The target was a RidA family protein from Halobacteria, possibly a single domain of the full protein.

Target sequence: MKPIEPAGHSPPVPISPGVTHDDLLFVSGQVPQEPDSGRILGDDVETQTEAVLENLESVLNEADASLDDVVKTQVFLADIADFDGMNEAYETIVPEPYPARSAVEVGGLVGDILVEIEAIAVVDRD

Starting binder, an 83-residue miniprotein: SLYILVVREVRELVVGGETYLVRFFVYRDEDAEDDEDAEYYAHGVVKNSKGKSVFTNYEYGPSVDEVVRKFLEDIERKIEENR

Co-folded model of the target and the binder:
């Protein structure tokens, strides 16, 4: 197991931003927050999804990967009514072919956010 | 507290004869009443000439123009340092 961490920032909770095992990279759920103080980026799900996907890209880039290498995402929504807004932003940023995906409403997200996304990518072996 | 989106942009950047695309967003501090009191945050992705993202960058600044300038200058420096 090999942890992946964006330069200059360690999470304040007991997680690794990403972990590699063999040719798989597991990316922890990303949230729509800026790195210094954790303020929320955007007041709607479209903007927050863009921010989440940019934060995902940061972790992927530390493993020499990108959104092109992602094969699975899980989208957690505070409200399922935001599904279409999430998709609008998602299809703008996530390149085709799209990863396999689940999108669900959850009982709560940490930090009063509308969306959180985790991912699995395929990375180069050895 | 909250940052609100004020800029969405894709910009071409030529460094050392090679073309990069930079997709970035600028956010403004919602709590500031005047733009001159606001803090701005820029975050974005740098793609190489093959279309692959290679790194992300972020900056803080006192205006859209200043944060974008710093954000792009940092990107140019990072590209030059890795050449």
């Amino acid at each position: 197991m090999k942890p992946i961490e964006p330069a200059g920032h360690s999470p304040p909770v007991p997680i690794s931003p990403g972990v590699t095992h063999d040719d798989l990279l597991f990316v922890s759920g990303q949230v729509p927050q800026e790195p210094d103080s954790g303020r929320i980026l955007g007041d709607d799900v479209e903007t927050q999804t863009e921010a989440v996907l940019e934060n995902l890209e940061s972790v992927l880039n530390e493993a020499d990967a990108s959104l092109d290498d992602v094969v699975k995402t899980q989208v957690f929504l505070a409200d399922i009514a935001d599904f279409d807004g999430m998709n609008e932003a998602y299809e703008t940023i996530v390149p085709e072919p799209y990863p396999a995906r689940s999108a669900v409403e959850v009982g709560g997200l940490v930090g009063d956010i509308l969306v959180e996304i985790e991912a699995i990518a395929v990375v180069d072996r050895d | 507290s909250l940052y609100i989106l004020v800029v969405r942009e894709v910009r071409e950047l030529v460094v050392g004869g090679e073309t990069y695309l930079v997709r970035f967003f600028v956010y403004r501090d919602e709590d500031a009443e005047d733009d001159e009191d606001a803090e701005y945050y820029a975050h974005g992705v740098v793609k190489n000439s093959k279309g692959k993202s290679v790194f992300t960058n972020y900056e803080y600044g006192p205006s859209v123009d200043e944060v974008v300038r710093k954000f792009l200058e940092d990107i140019e420096r990072k590209i030059e340092e890795n050449r």

The target site was rich in acidic residues. It included a loop spanning Gln33 to Asp43, a helical face carrying Thr47, Glu50, Glu54, Glu57 and Asn61, and a patch from Asp64 to Asp69. The binder met it mainly with four strands. All structures and affinity judgements here were computed, and none was tested experimentally.

## Step 1: Arg8Asn+Phe55Thr

Binder Arg8, on the first strand, formed a salt bridge with target Glu50, while Phe55, on the fourth, hydrogen-bonded through its backbone to target Asn61. Replacing both was expected to reduce affinity greatly. The variant could not be placed reliably on the target; losing the charge pair may have contributed.

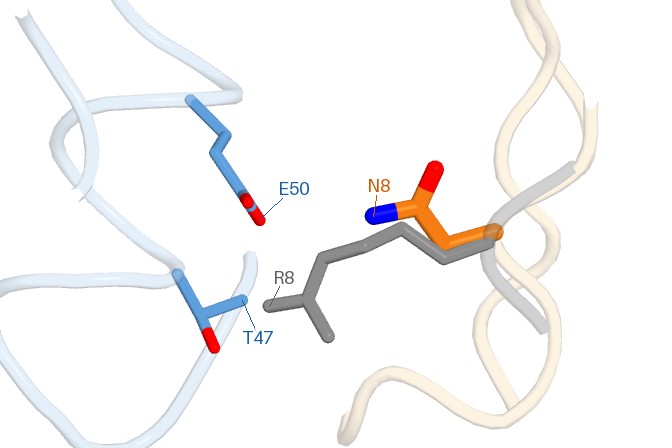
Arg8Asn overlaid on the earlier pose near target Thr47 and Glu50, with the old side chain gray, the new orange and the target blue. Each close-up shows one of several predicted models, with close polar atoms joined by dashes; a bond that most other predictions lack is treated as absent in the text.

## Step 2: Tyr41Leu+Val54Ser

Binder Tyr41, on the third strand, lay against target Glu34, Pro35 and Leu41; Val54 only grazed target Asn61. A large reduction in affinity was predicted. No dependable pose emerged, perhaps because leucine could not cover the loop as the ring had.

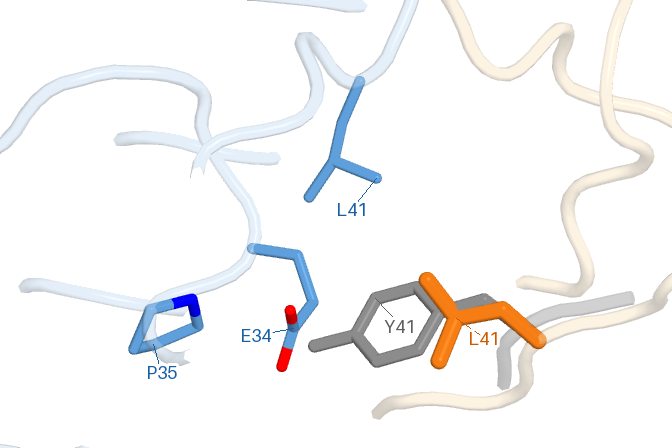
Tyr41Leu beside target Glu34, Pro35 and Leu41.

## Step 3: Tyr3Trp+His43Arg

Binder Tyr3 rested on target Glu34, Arg39 and Leu41, pairing its backbone with Ile40 and Gly42. His43, on the third strand, touched target Glu54 and Asn55. These edits were expected to enhance affinity, and the variant became the current lead.

Trp3 kept those contacts and added a hydrogen bond to Glu34. Arg43 reached target Leu41, formed a salt bridge with Glu54, and hydrogen-bonded to Asn55 and the Ala51 backbone. These additions plausibly outweighed lost packing on target Pro35 and Asp43, though neither edit was tested alone.

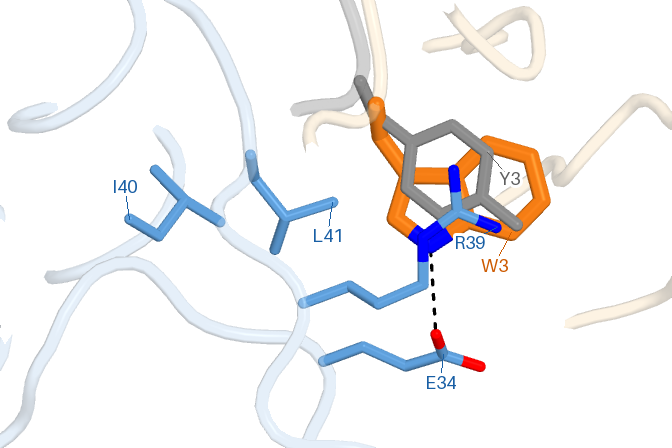
Tyr3Trp with target Glu34, Arg39, Ile40 and Leu41.

## Step 4: Asp29Ser+Phe55Tyr

Binder Asp29, on the second strand, paired with target Arg39, and Phe55 now only brushed target Asn61. Expected affinity fell sharply. Tyr55 remained peripheral and Ser29 scarcely reached Arg39, suggesting that the lost salt bridge mattered.

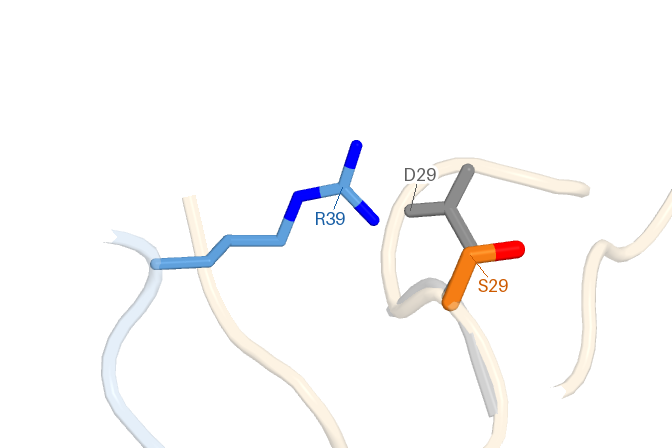
Asp29Ser near target Arg39.

## Step 5: Phe25His+Lys52Arg

Binder Phe25, on the second strand, leaned on target Glu50, while loop residue Lys52 skimmed the target's Asp64 to Asp69 patch. The pair was expected to enhance affinity and was carried forward.

His25 hydrogen-bonded to target Glu50 and Glu54. Arg52 formed a salt bridge with Asp69 and hydrogen bonds to Ser66 and the Asp64 backbone. Both side chains probably suited this oxygen-rich surface better than their predecessors.

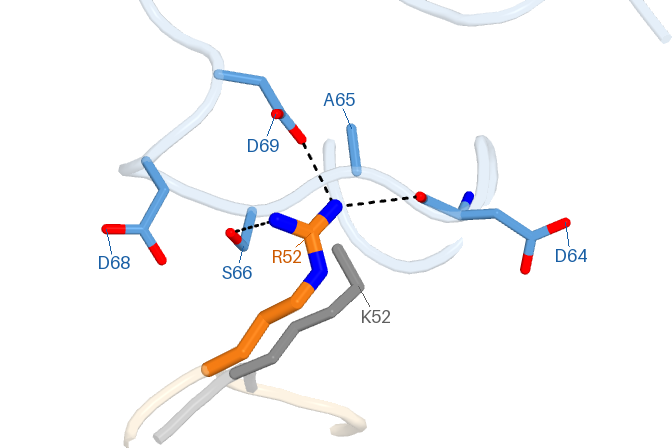
Lys52Arg beside target Asp64, Ser66, Asp68 and Asp69.

## Step 6: Leu5Met+Phe55His

On the binder's first strand, Leu5 sat against target Thr47; Phe55 lay at the fringe near target Asn61. The variant was expected to have much lower affinity than the current lead. Its contacts were essentially unchanged and offered no explanation.

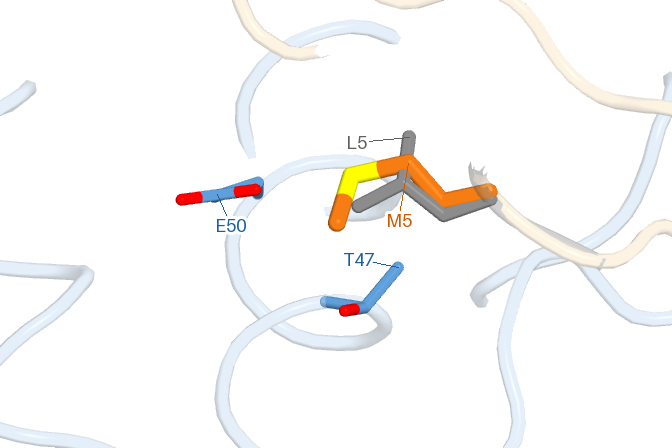
Leu5Met near target Thr47 and Glu50.

## Step 7: Val10Ile+Val54Leu

Binder Val10 had no persistent target contact, and Val54 hardly reached target Asn61. Predicted affinity stayed about level, so the current lead was retained. Although Arg52 gained a salt bridge with target Asp68, both conservative replacements stayed outside the main interface.

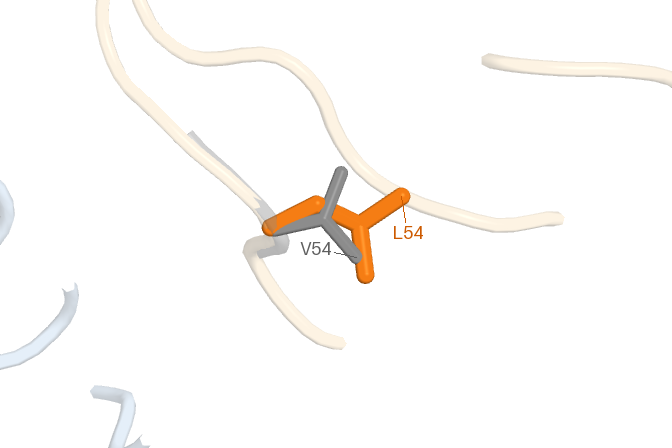
Val54Leu, with no target residue close enough to draw.

## Step 8: Trp3Met+Arg43Thr

Binder Trp3 gripped the target loop around Glu34, and Arg43 linked target Leu41, Ala51, Glu54 and Asn55. Little change in affinity was expected, and the edits were not kept.

Met3 lost Glu34 but preserved the backbone pairing and the packing on Arg39 and Leu41; Thr43 hydrogen-bonded to Glu54. New contacts elsewhere, including a salt bridge from binder Glu39 to target Arg39, may have compensated.

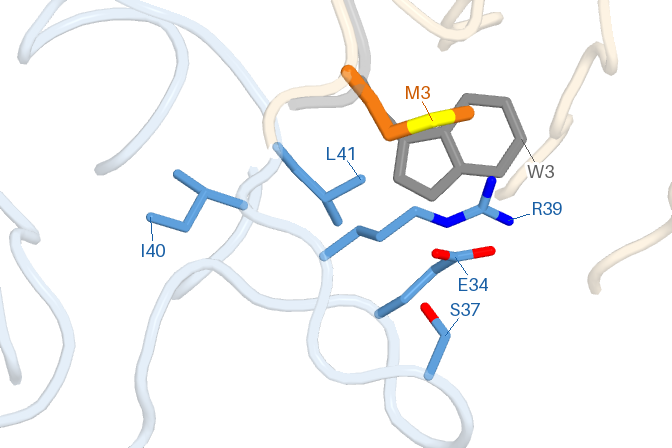
Trp3Met with target Glu34, Arg39, Ile40 and Leu41.

## Step 9: Asp31Tyr+Val54Ile

Binder loop residue Asp31 made no lasting target contact, and Val54 bordered target Asn61. The edits were expected to leave affinity much the same, and the current lead stood. Neither new side chain engaged the target appreciably.

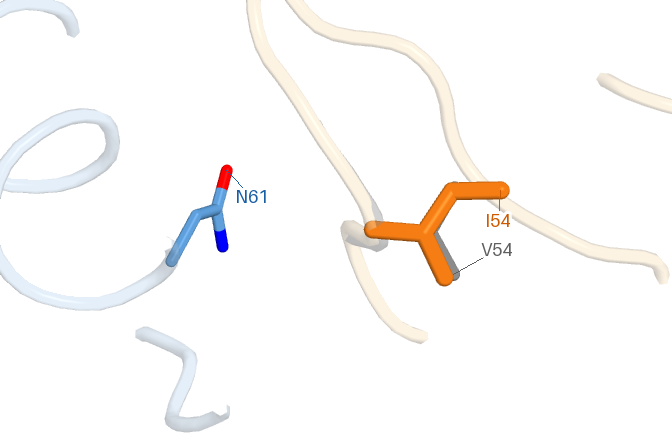
Val54Ile near target Asn61.

## Step 10: Tyr27Val+Arg43Gln

Binder Tyr27, on the second strand, shared target Leu41 with Arg43, which also paired with target Glu54. This combination was expected to reduce affinity substantially.

Val27 still touched Leu41, and Gln43 hydrogen-bonded to Glu54 and Asn55, but the salt bridge disappeared and binder His25 left target Glu50. Since threonine had been tolerated at position 43, arginine's removal alone was an incomplete explanation.

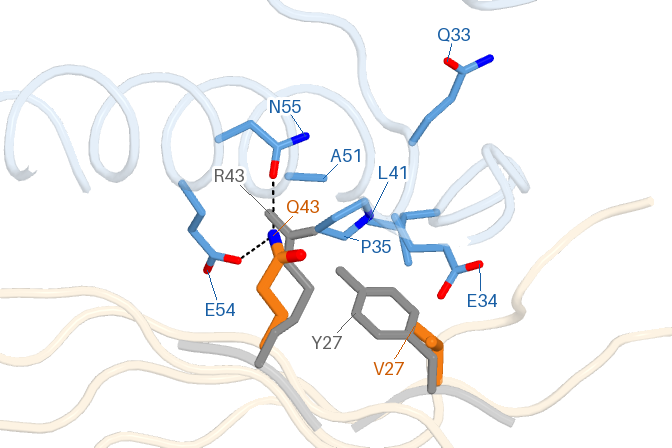
Arg43Gln and Tyr27Val around target Leu41, Ala51, Glu54 and Asn55.

## Step 11: Tyr41Phe+Gly44Lys

Binder Tyr41 contacted target Glu34 and Leu41, while Gly44, on the same strand, lightly touched target Glu54. The prediction was a steep loss of affinity. Phe41 kept the packing, but Lys44 found no stable partner, and Arg43 lost target Leu41, Ala51 and its Glu54 salt bridge. A bulky neighbour may have displaced it.

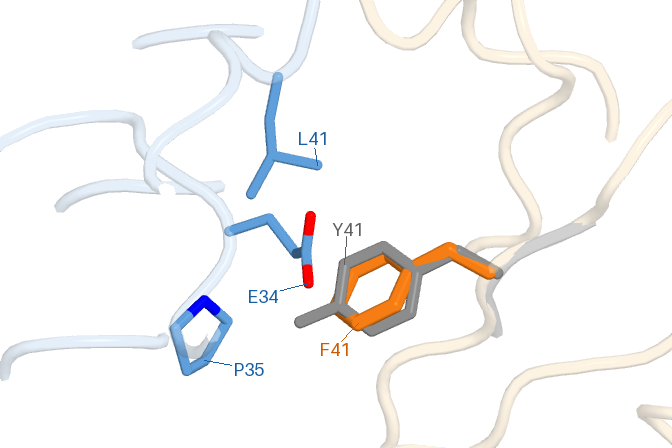
Tyr41Phe beside target Glu34, Pro35 and Leu41.

## Step 12: Arg8Lys+Tyr27Leu

Binder Arg8 paired with target Glu50, and Tyr27 covered target Leu41. The substitutions were expected to reduce affinity. Both contacts survived, leaving the cause unclear, although leucine may have fitted less closely than the ring.

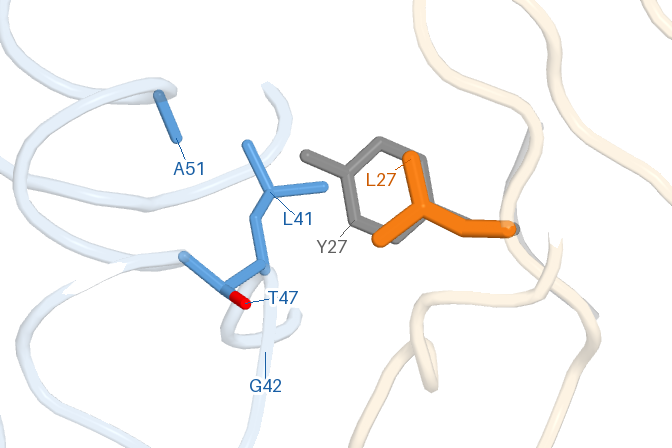
Tyr27Leu near target Leu41, Gly42, Thr47 and Ala51.

## Step 13: Leu2Gln+Arg43Asn

Binder Leu2 lay on target Ile40 and Gly42, with a backbone hydrogen bond to Arg39; Arg43 spanned the target's loop and helix. Much weaker affinity was expected. Gln2 kept only the backbone bond, and Asn43 barely reached target Leu41 and Glu54, so the losses probably compounded.

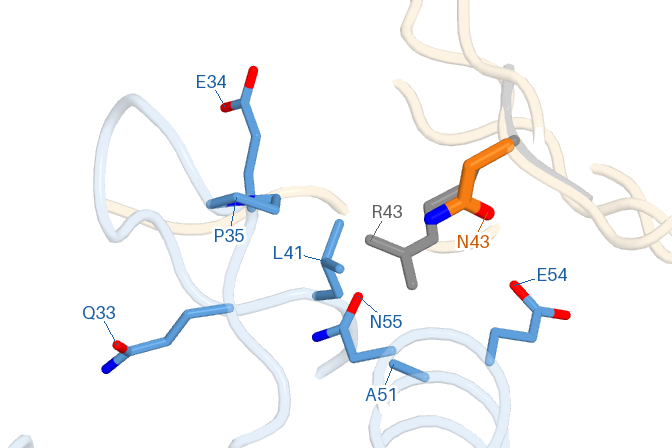
Arg43Asn with target Leu41, Ala51, Glu54 and Asn55.

## Step 14: Tyr41Phe+Tyr60Arg

Binder Tyr41 and fourth-strand Tyr60 both rested on target Glu34, with Tyr60 also hydrogen-bonding to it. Changing them was expected to reduce affinity markedly. Arg60 traded its packing for a Glu34 salt bridge, and Arg43 slipped off target Leu41. Charge apparently could not make up for the lost packing, though the missing Tyr41 hydroxyl could also have mattered.

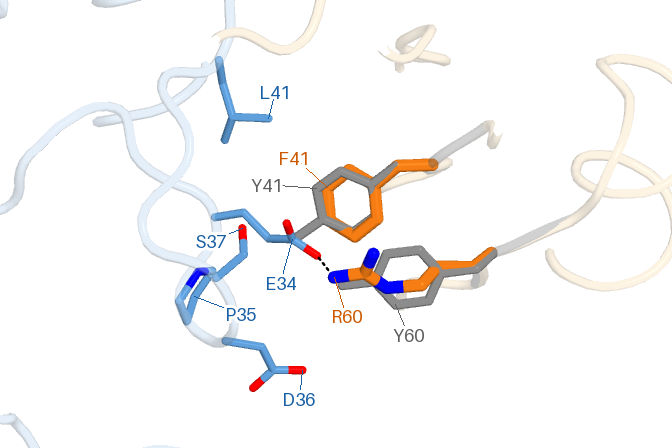
Tyr41Phe and Tyr60Arg near target Glu34, Pro35, Asp36 and Leu41.

## Step 15: Gly51Tyr+Ser53Arg

In one binder loop, Gly51 grazed target Asp68, and Ser53 hydrogen-bonded to target Glu57 and Asn61. Predicted affinity dropped far below that of the current lead. Tyr51 made no consistent contact, Arg53 lost serine's bonds, and binder Thr56 left Glu57. The loop may have needed small residues here.

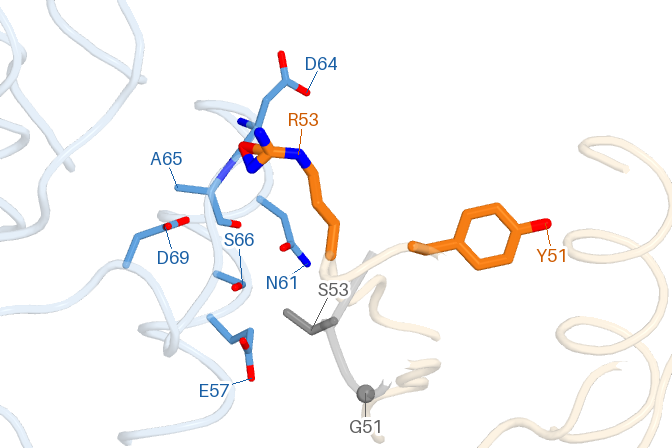
Ser53Arg and Gly51Tyr near target Glu57, Asn61, Ser66 and Asp69.

## Step 16: Glu30Asp+Lys47Phe

Binder loop residue Glu30 only just reached target Arg39, and third-strand Lys47 had no regular partner. The edits were expected to enhance affinity and entered the current lead. Neither new residue held a target contact, so the benefit was largely unexplained, although binder Thr56 regained a hydrogen bond to target Ser58.

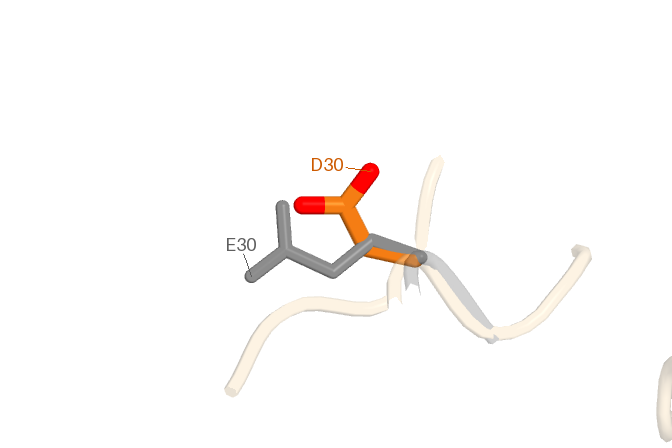
Glu30Asp, with no target residue near enough to show.

## Step 17: Arg43His+Arg52Met

Binder Arg43 and Arg52 formed salt bridges with target Glu54 and Asp69, respectively, supported by hydrogen bonds. Removing both was expected to reduce affinity severely. His43 held only Glu54, and Met52 disengaged, probably because it offered the acidic patch neither charge nor hydrogen-bond donors.

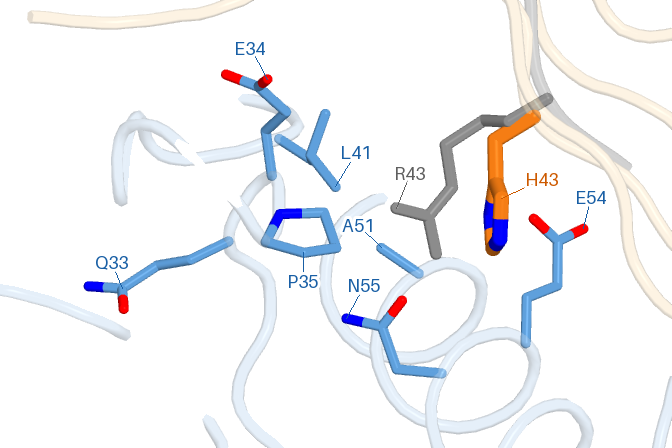
Arg43His with target Leu41, Ala51, Glu54 and Asn55.

## What the predictions favored

The best design came from step 16 and carried Tyr3Trp+Phe25His+Glu30Asp+His43Arg+Lys47Phe+Lys52Arg. Its interface was modelled confidently, and its expected affinity far exceeded that of the starting binder.

Final sequence: SLWILVVREVRELVVGGETYLVRFHVYRDDDAEDDEDAEYYARGVVFNSKGRSVFTNYEYGPSVDEVVRKFLEDIERKIEENR

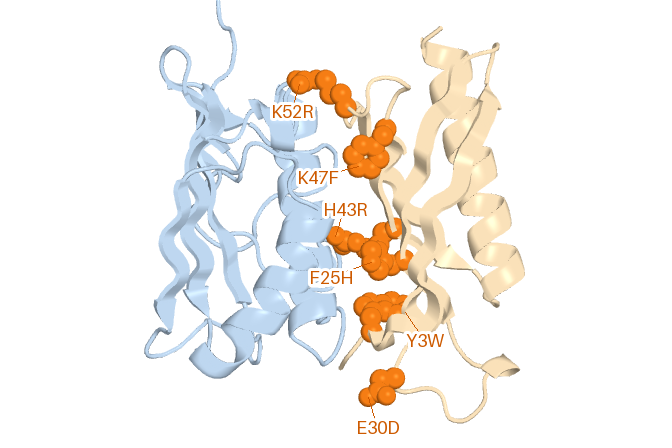
The final complex, with the target pale blue, the binder pale orange and side chains changed from the start as orange spheres.

Because edits came in pairs, individual preferences remained inferences. On the target loop, the predictions favored backbone pairing and a large side chain at binder position 3, either tryptophan or methionine, with Leu2 on target Ile40 and tyrosines at binder positions 27, 41 and 60 covering target Leu41 and Glu34. An acidic binder residue near target Arg39 also appeared useful, a role filled finally by Asp31.

On the target's acidic surface, they favored cations and hydrogen-bond donors from the binder: Arg8 and His25 at Glu50, Arg43 at Glu54, Ser53 at Glu57 and Asn61, and Arg52 at Asp69. Threonine was tolerated at position 43 alongside Met3, and position 54 accepted leucine or isoleucine.

The predictions argued against enlarging binder Gly44, Gly51 or Ser53, replacing the interface tyrosines, or removing both Arg43 and Arg52. Every replacement of binder Phe55 also accompanied a large predicted loss, despite its marginal contact with the target.